Successive mutations in a minibinder designed against a phage protein

The target is a phage protein, or possibly one domain of it, with the sequence: MKRNRLSEVEKAVLATLKKGCANATTGGEIATITGYAPRLISSAISNLVIRHGVPIIGARVGIRNGYYIAETREELLEGLVSLKNQVKNEQKRLDVLMSIEDVTAYEKTLERG

The starting design is an 82-residue minibinder with the sequence: SEEEEEEKESLIELLEFFAGQFDNYLDKVLSKEETKEEIELFVSLFKKYGLSVKDVEEMAEKYGLKKSKFVKAFIAAFAANQ

Modelled complex:
């Protein structure tokens, strides 16, 4: 069985998260509550999802990013559509970068007039 | 808009993924009732994104999903709710 103990950071971060899309906790709120650096918080959220199956969904809270625990299958599926789209956009960016042969070529096309 | 089209494509790709899981695996684990509930969730989700039956059928053909048991049941349910 793989129901394992959480790290101290994972426990602290999980405790700040609420259920339901209306109850997102921003990254700033998590950092304030836990005292952990943003990078550690991001890693903990990733591990909570990947290693422990917690259905944490990223959402916009105004201009900031937040997280909530999906309360229903419907909330999960809506979050998956958004996440899938984000992955597609990141893949597009990666593909462009991988095709670059001359890192300075953009300088010739972006001149200010 | 391009952003709306990207979201619709992400939605059909999510359906593609789950249909594959269902056709190969989940139909042996999920009850008939659980399967109907899942189909209804996708129906609701596709309606929320404003897709027509025609849109869905075109996308299913484009993605090679017409033979999927799950997708066939989904399209039938989606059409019945229009």
């Amino acid at each position: 069985m793989k129901r394992n103990r959480l790290s101290e950071v994972e426990k602290a971060v999980l405790a700040t998260l609420k259920k339901g899309c209306a109850n997102a906790t921003t990254g700033g709120e998590i950092a304030t509550i836990t005292g952990y650096a943003p990078r550690l918080i991001s890693s903990a959220i990733s591990n909570l999802v990947i290693r422990h199956g917690v259905p944490i969904i990223g959402a916009r809270v105004g201009i900031r990013n937040g997280y909530y625990i999906a309360e229903t299958r419907e909330e999960l599926l809506e979050g998956l559509v958004s996440l899938k789209n984000q992955v597609k956009n990141e893949q597009k960016r990666l593909d462009v970068l991988m095709s670059i042969e001359d890192v300075t070529a953009y300088e010739k096309t972006l001149e200010r007039g | 808009s391009e952003e709306e089209e990207e979201e619709k494509e992400s939605l059909i790709e999510l359906l593609e993924f789950f249909a594959g899981q269902f056709d190969n695996y989940l139909d042996k684990v999920l009850s008939k009732e659980e399967t109907k509930e899942e189909i209804e969730l996708f129906v609701s989700l596709f309606k929320k994104y404003g897709l027509s039956v025609k849109d869905v059928e075109e996308m299913a053909e484009k993605y090679g999903l017409k033979k999927s048991k799950f997708v066939k049941a989904f399209i039938a349910a989606f059409a019945a709710n229009q």

All structures and effects on binding described here are computed estimates, presumably reasonable but not measured.

The first variant is E7->Q/E38->A. In the starting design, the initial incumbent, E7 on helix 1 grazes the target's V81 and N85, while E38 on helix 2 packs against the target's R73 and forms a salt bridge with it. The change is predicted to hurt binding severely. No reliable bound arrangement emerges, and the variant is set aside. Alanine cannot pair with arginine, which makes the lost salt bridge a plausible cause, although the two mutations are not separated here.

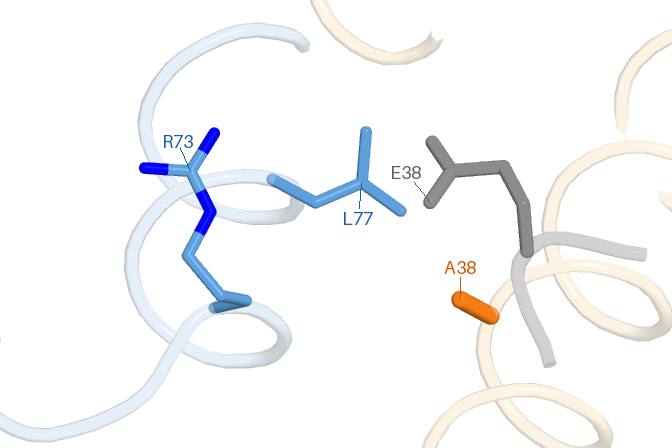
E38->A beside the target's R73 and L77, with the old side chain in gray, the new one in orange and target residues in blue. Each close-up shows one of several predicted models, with close polar atoms joined by dashes; only those that persist from model to model count as bonds in the text.

E7->D/E9->M shortens the acid at binder position 7 and replaces E9, which forms a salt bridge from helix 1 to the target's K88. When evaluated, the pair is predicted neither to help nor to hurt binding, so the incumbent stays. D7 packs on the target's V81 and hydrogen-bonds to N85, whereas M9 only brushes K88. The binder's E6 also loses its salt bridge to the target's K92. Gains and losses may simply cancel.

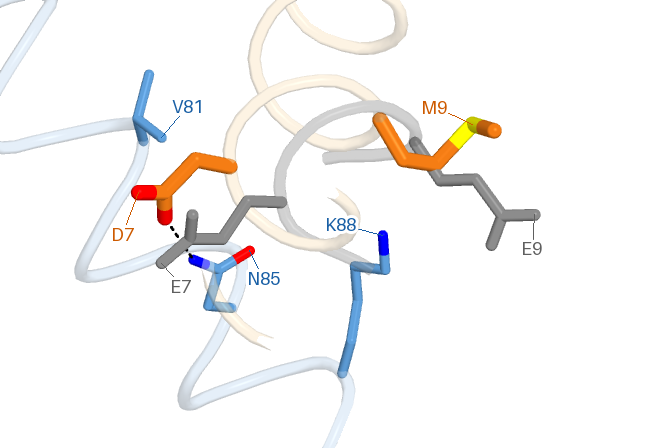
E7->D/E9->M with the target's V81, N85 and K88.

S10->Y replaces a helix 1 serine that lies against the target's K84 and N85 and hydrogen-bonds to the latter. If this mutation is made, the binder is expected to bind far worse, and it is not kept. The complex can no longer be modelled with confidence. The serine sits close against the target helix, where an aromatic ring probably has no room.

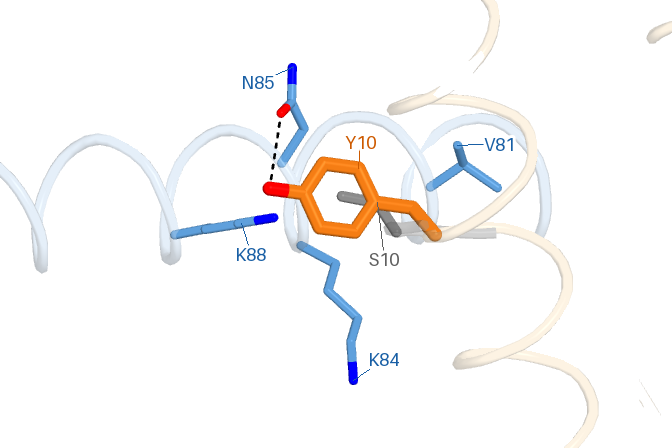
S10->Y with the target's V81, K84, N85 and K88.

E9->D/F18->D shortens the binder's link to the target's K88 and removes a helix 1 phenylalanine that only skims the target's R73. There is reason to expect much weaker binding, and the incumbent stands. The variant finds no convincing placement on the target. Since E9 was replaced earlier without net harm, suspicion falls on F18->D, which puts a charge where a hydrophobic ring may support the fold, but neither mutation is tested alone.

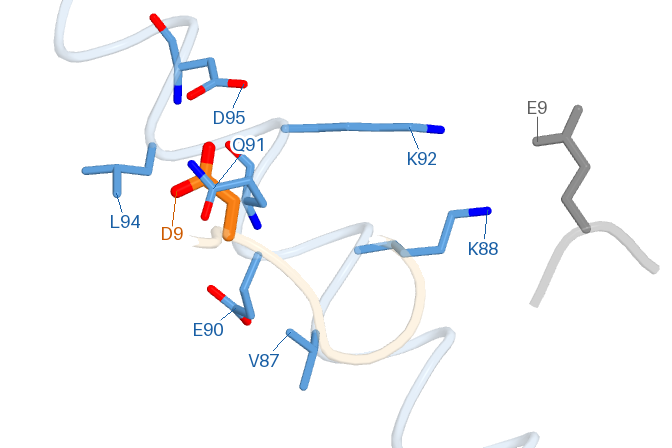
E9->D, with the variant laid onto the earlier design's pose, near target residues including K88, Q91 and K92.

E6->Q removes the charge from a helix 1 residue that forms a salt bridge with the target's K92. The change is predicted to help binding, and the variant becomes the incumbent. Q6 hydrogen-bonds to the target's N85, including its backbone, and to N89 and K92, while packing on N85 and K88. Nearby, the binder's E13 gains a salt bridge to the target's K84 as E9 loses its own to K88. An amide can both donate and accept hydrogen bonds, which probably suits this asparagine-rich patch better than a carboxylate that only accepts them.

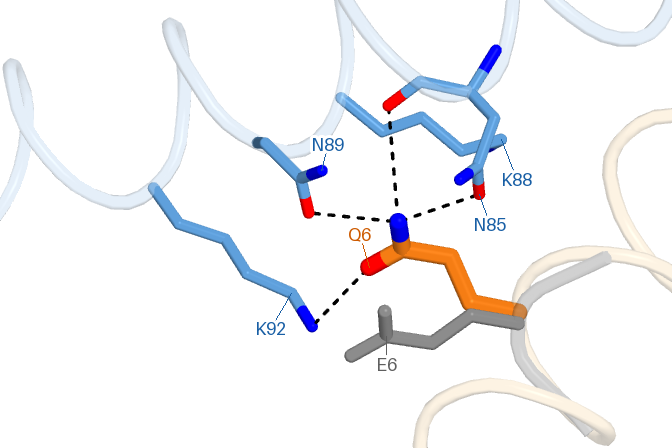
E6->Q with the target's N85, K88, N89 and K92.

E7->S/F22->Y alters two helix 1 residues, the glutamate at the fringe of the target's V81 and N85 and a phenylalanine with no lasting target contact. Evaluation predicts that the pair helps binding, and both mutations are carried forward. S7 hydrogen-bonds to the target's N85, as the binder's Q6 gives up one such bond, and Y22 stays clear of the target. The binder's L14 now packs on the target's V81 and K84, and its L45 on the target's L77. A smaller residue at position 7 may let the helices settle closer, though a contribution from Y22 cannot be excluded.

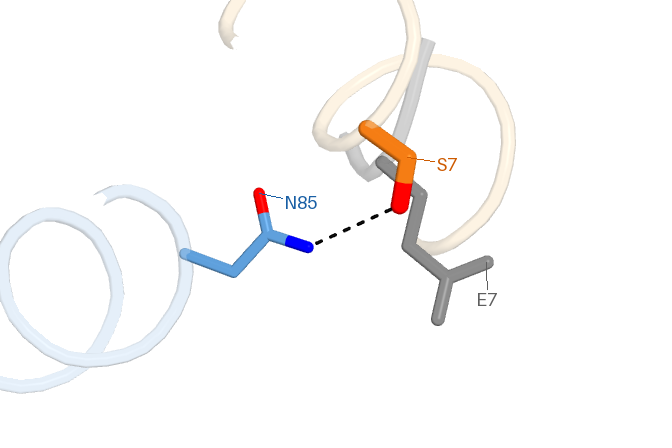
E7->S with the target's N85.

E13->R reverses the charge of a helix 1 residue that packs on the target's K84 and forms salt bridges with K84 and K88. With this mutation, the binder is expected to bind worse, so the incumbent is retained. R13 makes only glancing contact with K84, and the binder's Q6 loses its hold on the target's K88 and K92. A positive side chain facing these lysines presumably trades attraction for repulsion, which new contacts elsewhere do not offset.

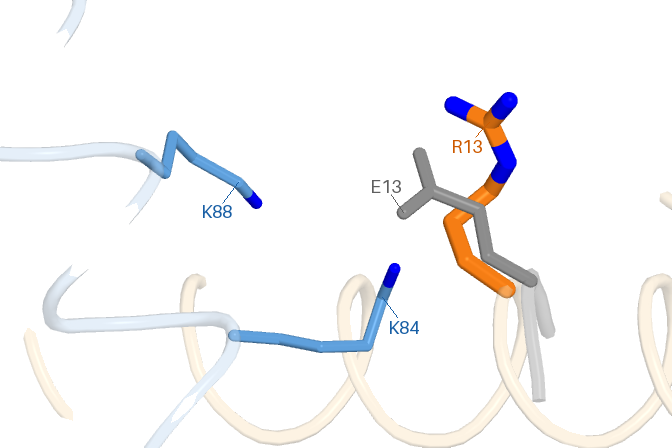
E13->R with the target's K84 and K88.

Q6->N/K48->Y shortens the binder glutamine that spans the target's N85, K88, N89 and K92, and replaces a helix 2 lysine that forms a salt bridge with the target's E78. There is reason to expect weaker binding, and neither mutation is kept. N6 still reaches K88, N89 and K92 but misses N85, and Y48 finds no stable partner. Either the shorter reach or the missing charge pair could be responsible.

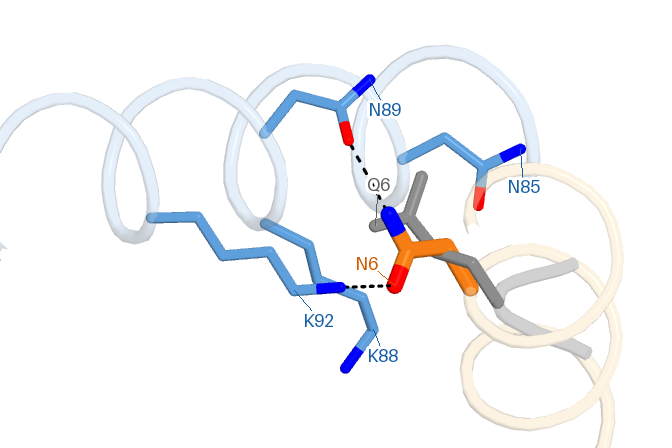
Q6->N with the target's N85, K88, N89 and K92.

E38->A is now made alone, removing the binder glutamate that lies against the target's R73 and pairs with its charge. The change is predicted to hurt binding greatly and is rejected. A38 makes no persistent contact, and the binder's F18 comes away from the target's L77 and L80. This isolates position 38, suggesting that the glutamate anchors its end of the interface and that its loss could suffice to explain the first variant.

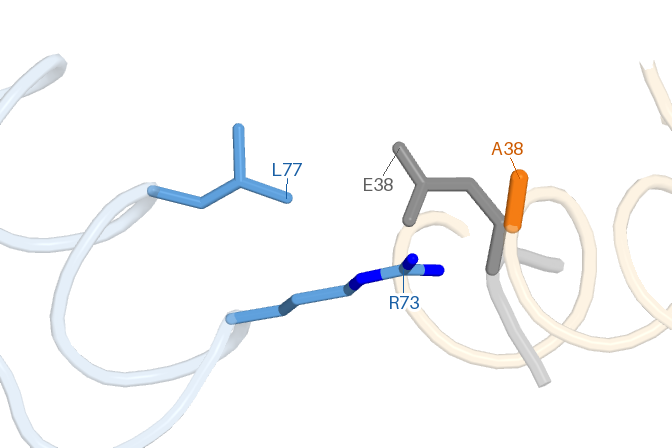
E38->A with the target's R73 and L77.

Q6->E/E38->L restores the original acid in place of the amide that contacts the target's N85, K88, N89 and K92, and substitutes leucine for the partner of the target's R73. On evaluation, the pair is predicted to do serious harm to binding, leaving the incumbent in place. E6 bonds to N89 and K92 but not to N85, and L38 hardly meets R73. Hydrophobic bulk seems no substitute for the charge at position 38, although the reversion at position 6 probably adds to the loss.

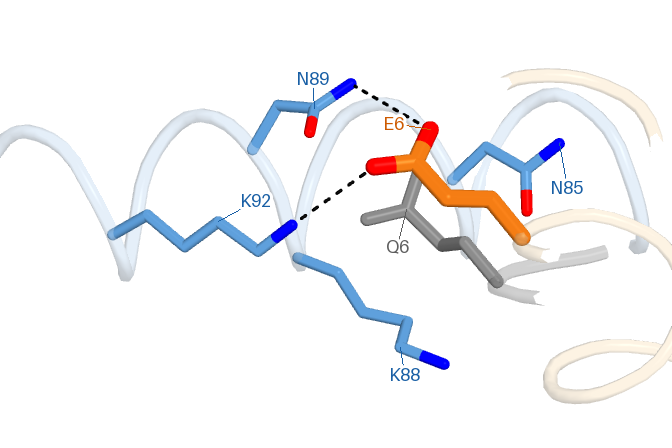
Q6->E with the target's N85, K88, N89 and K92.

E2->N/L14->A changes two helix 1 residues: E2 forms a salt bridge with the target's K92, and L14 rests on the target's L80, V81 and K84. If both mutations are made, the binder is expected to bind far worse, and they are discarded. No trustworthy complex is obtained. Alanine would leave a gap in the hydrophobic middle of the interface, which seems likelier to matter than a charge pair near the chain end, but the effects are confounded.

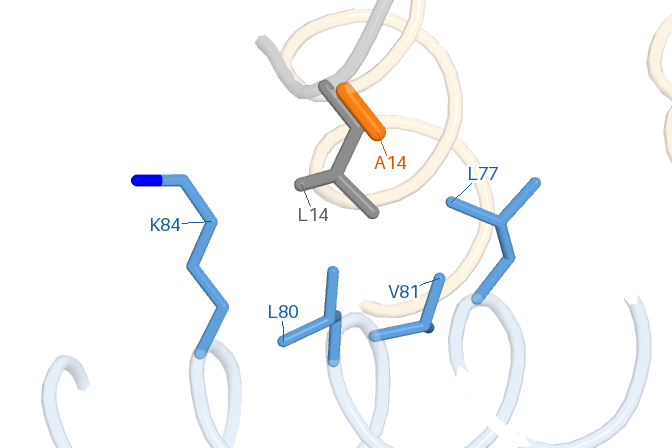
L14->A with the target's L77, L80, V81 and K84.

Q6->E/S10->T again replaces the glutamine that reaches from the target's N85 to K92, and adds a methyl group to the serine that contacts the target's K84 and N85. There is reason to expect weaker binding, so the incumbent holds. T10 packs on V81, K84 and N85 and hydrogen-bonds to N85 and K88, but E6 retains only packing on N85. The lost hydrogen bonds at position 6 are a likely cause, and threonine's own effect remains unknown.

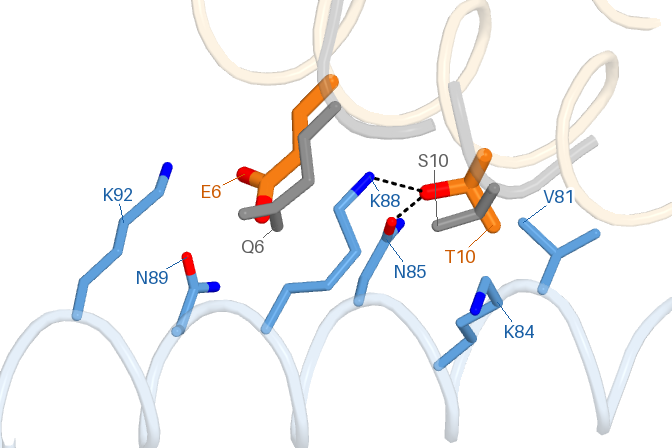
Q6->E/S10->T with the target's V81, K84, N85, K88, N89 and K92.

E38->K/L45->V reverses the charge opposite the target's R73 and trims a helix 2 leucine that packs on the target's L77 and E78. The change is predicted to hurt binding badly and is not adopted. The binder has no dependable position on the target. Lysine should repel R73, in keeping with the other replacements of E38, and the shorter valine may also loosen the packing.

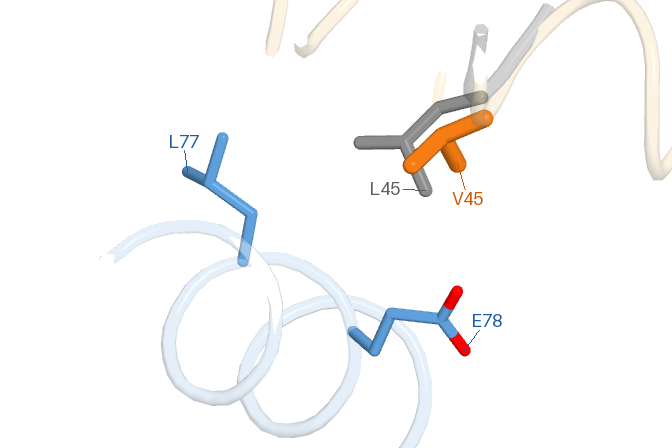
L45->V, with the variant laid onto the earlier design's pose, beside the target's L77 and E78.

L41->I/F42->Y alters neighbours on helix 2, of which L41 packs on the target's R73, E74 and L77 while F42 has no consistent contact in the incumbent. When evaluated, the pair is predicted to help binding, and it becomes the new incumbent. I41 keeps R73 and E74, and Y42 takes over the contact with L77. The binder's L11 and L45 gain packing on the target's V81 and E74 respectively, and its E9 regains the salt bridge to K88, although its F18 leaves L77 and L80. The two new side chains may fit this surface better together, and neither can be credited alone.

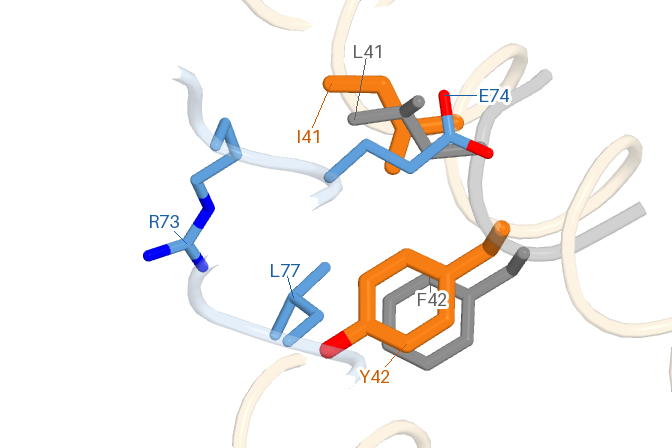
L41->I/F42->Y with the target's R73, E74 and L77.

L14->I/S44->K changes the binder leucine lying on the target's L80, V81 and K84, and a helix 2 serine that hydrogen-bonds to the target's E74. If these mutations are made, the binder is expected to bind about equally well, and the incumbent remains. I14 touches the same residues as leucine did, and K44 forms a salt bridge with E74. Each replacement appears to preserve the role of its predecessor.

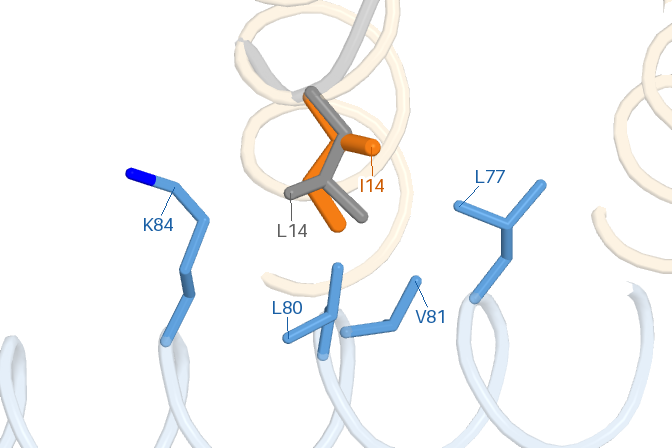
L14->I with the target's L77, L80, V81 and K84.

Q6->S/E38->K shortens the binder residue that packs on the target's N85 and K88 and hydrogen-bonds to N89, and again places lysine where glutamate pairs with the target's R73. There is reason to expect far weaker binding, and the variant is dropped. No credible binding geometry results. Charge repulsion at position 38 could explain this by itself, and serine is probably too short to do the work of Q6.

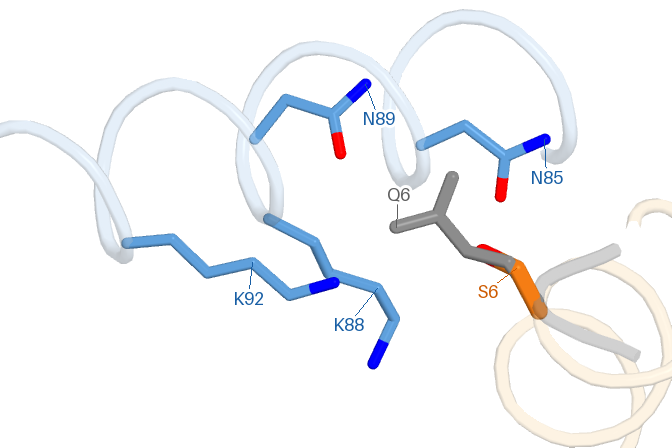
Q6->S, with the variant laid onto the earlier design's pose, beside the target's N85, K88, N89 and K92.

S52->T modifies a binder loop residue that makes no sustained contact with the target. The change is predicted to be neutral for binding and is not carried forward. T52 likewise stays off the target, as might be expected of a conservative substitution outside the interface.

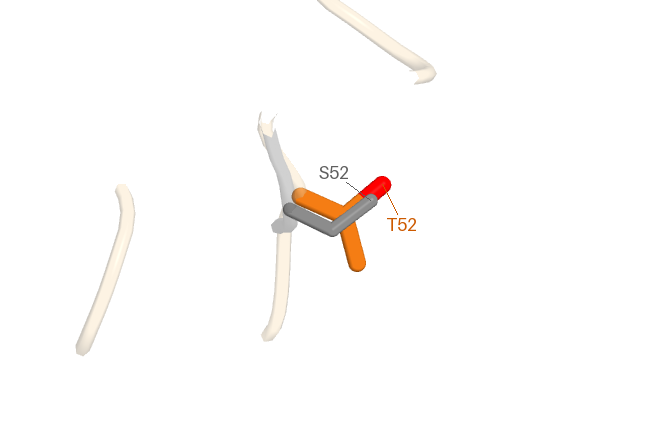
S52->T, with no target residue close enough to be drawn.

The best design overall therefore carries E6->Q/E7->S/F22->Y/L41->I/F42->Y. It is predicted to bind far better than the starting design, with a confidently modelled interface, and its sequence is: SEEEEQSKESLIELLEFFAGQYDNYLDKVLSKEETKEEIEIYVSLFKKYGLSVKDVEEMAEKYGLKKSKFVKAFIAAFAANQ

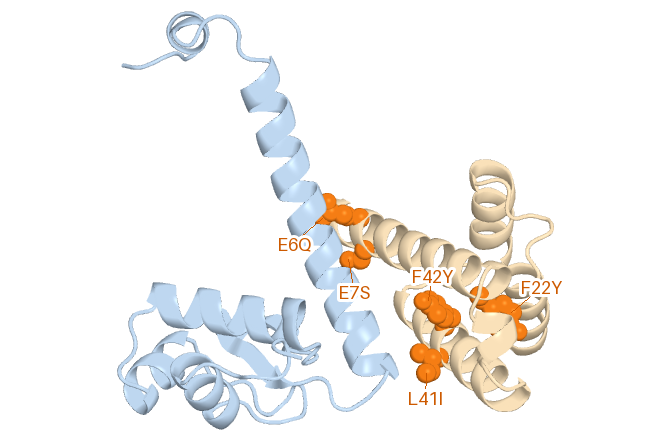
The whole final complex, with the target in pale blue, the binder in pale orange and side chains that differ from the start as orange spheres.

The predictions favor a binder that lays two helices along the target's helical surface from R73 to K92. At one end, the target's R73 calls for glutamate at binder position 38, the clearest requirement, since every variant lacking it fares far worse. In the middle, the target's L77, L80 and V81 suit hydrophobic side chains: leucine or isoleucine at binder position 14, supported by L11, Y42, L45 and Y49, with I41 alongside against the target's R73 and E74. At the other end, the target's N85 and N89 are best met by glutamine at position 6 and small polar residues at 7 and 10.

Around this core the predictions favor complementary charges, with the binder's E13 and, less critically, E9 facing the target's K84 and K88, and the binder's K48 facing the target's E78. They argue against a positive charge at 13, a bulky ring at 10 and a return to glutamate at 6. On the weaker evidence of paired mutations, they also discourage shortening Q6, shrinking L14 or L45, and placing a charge at 18.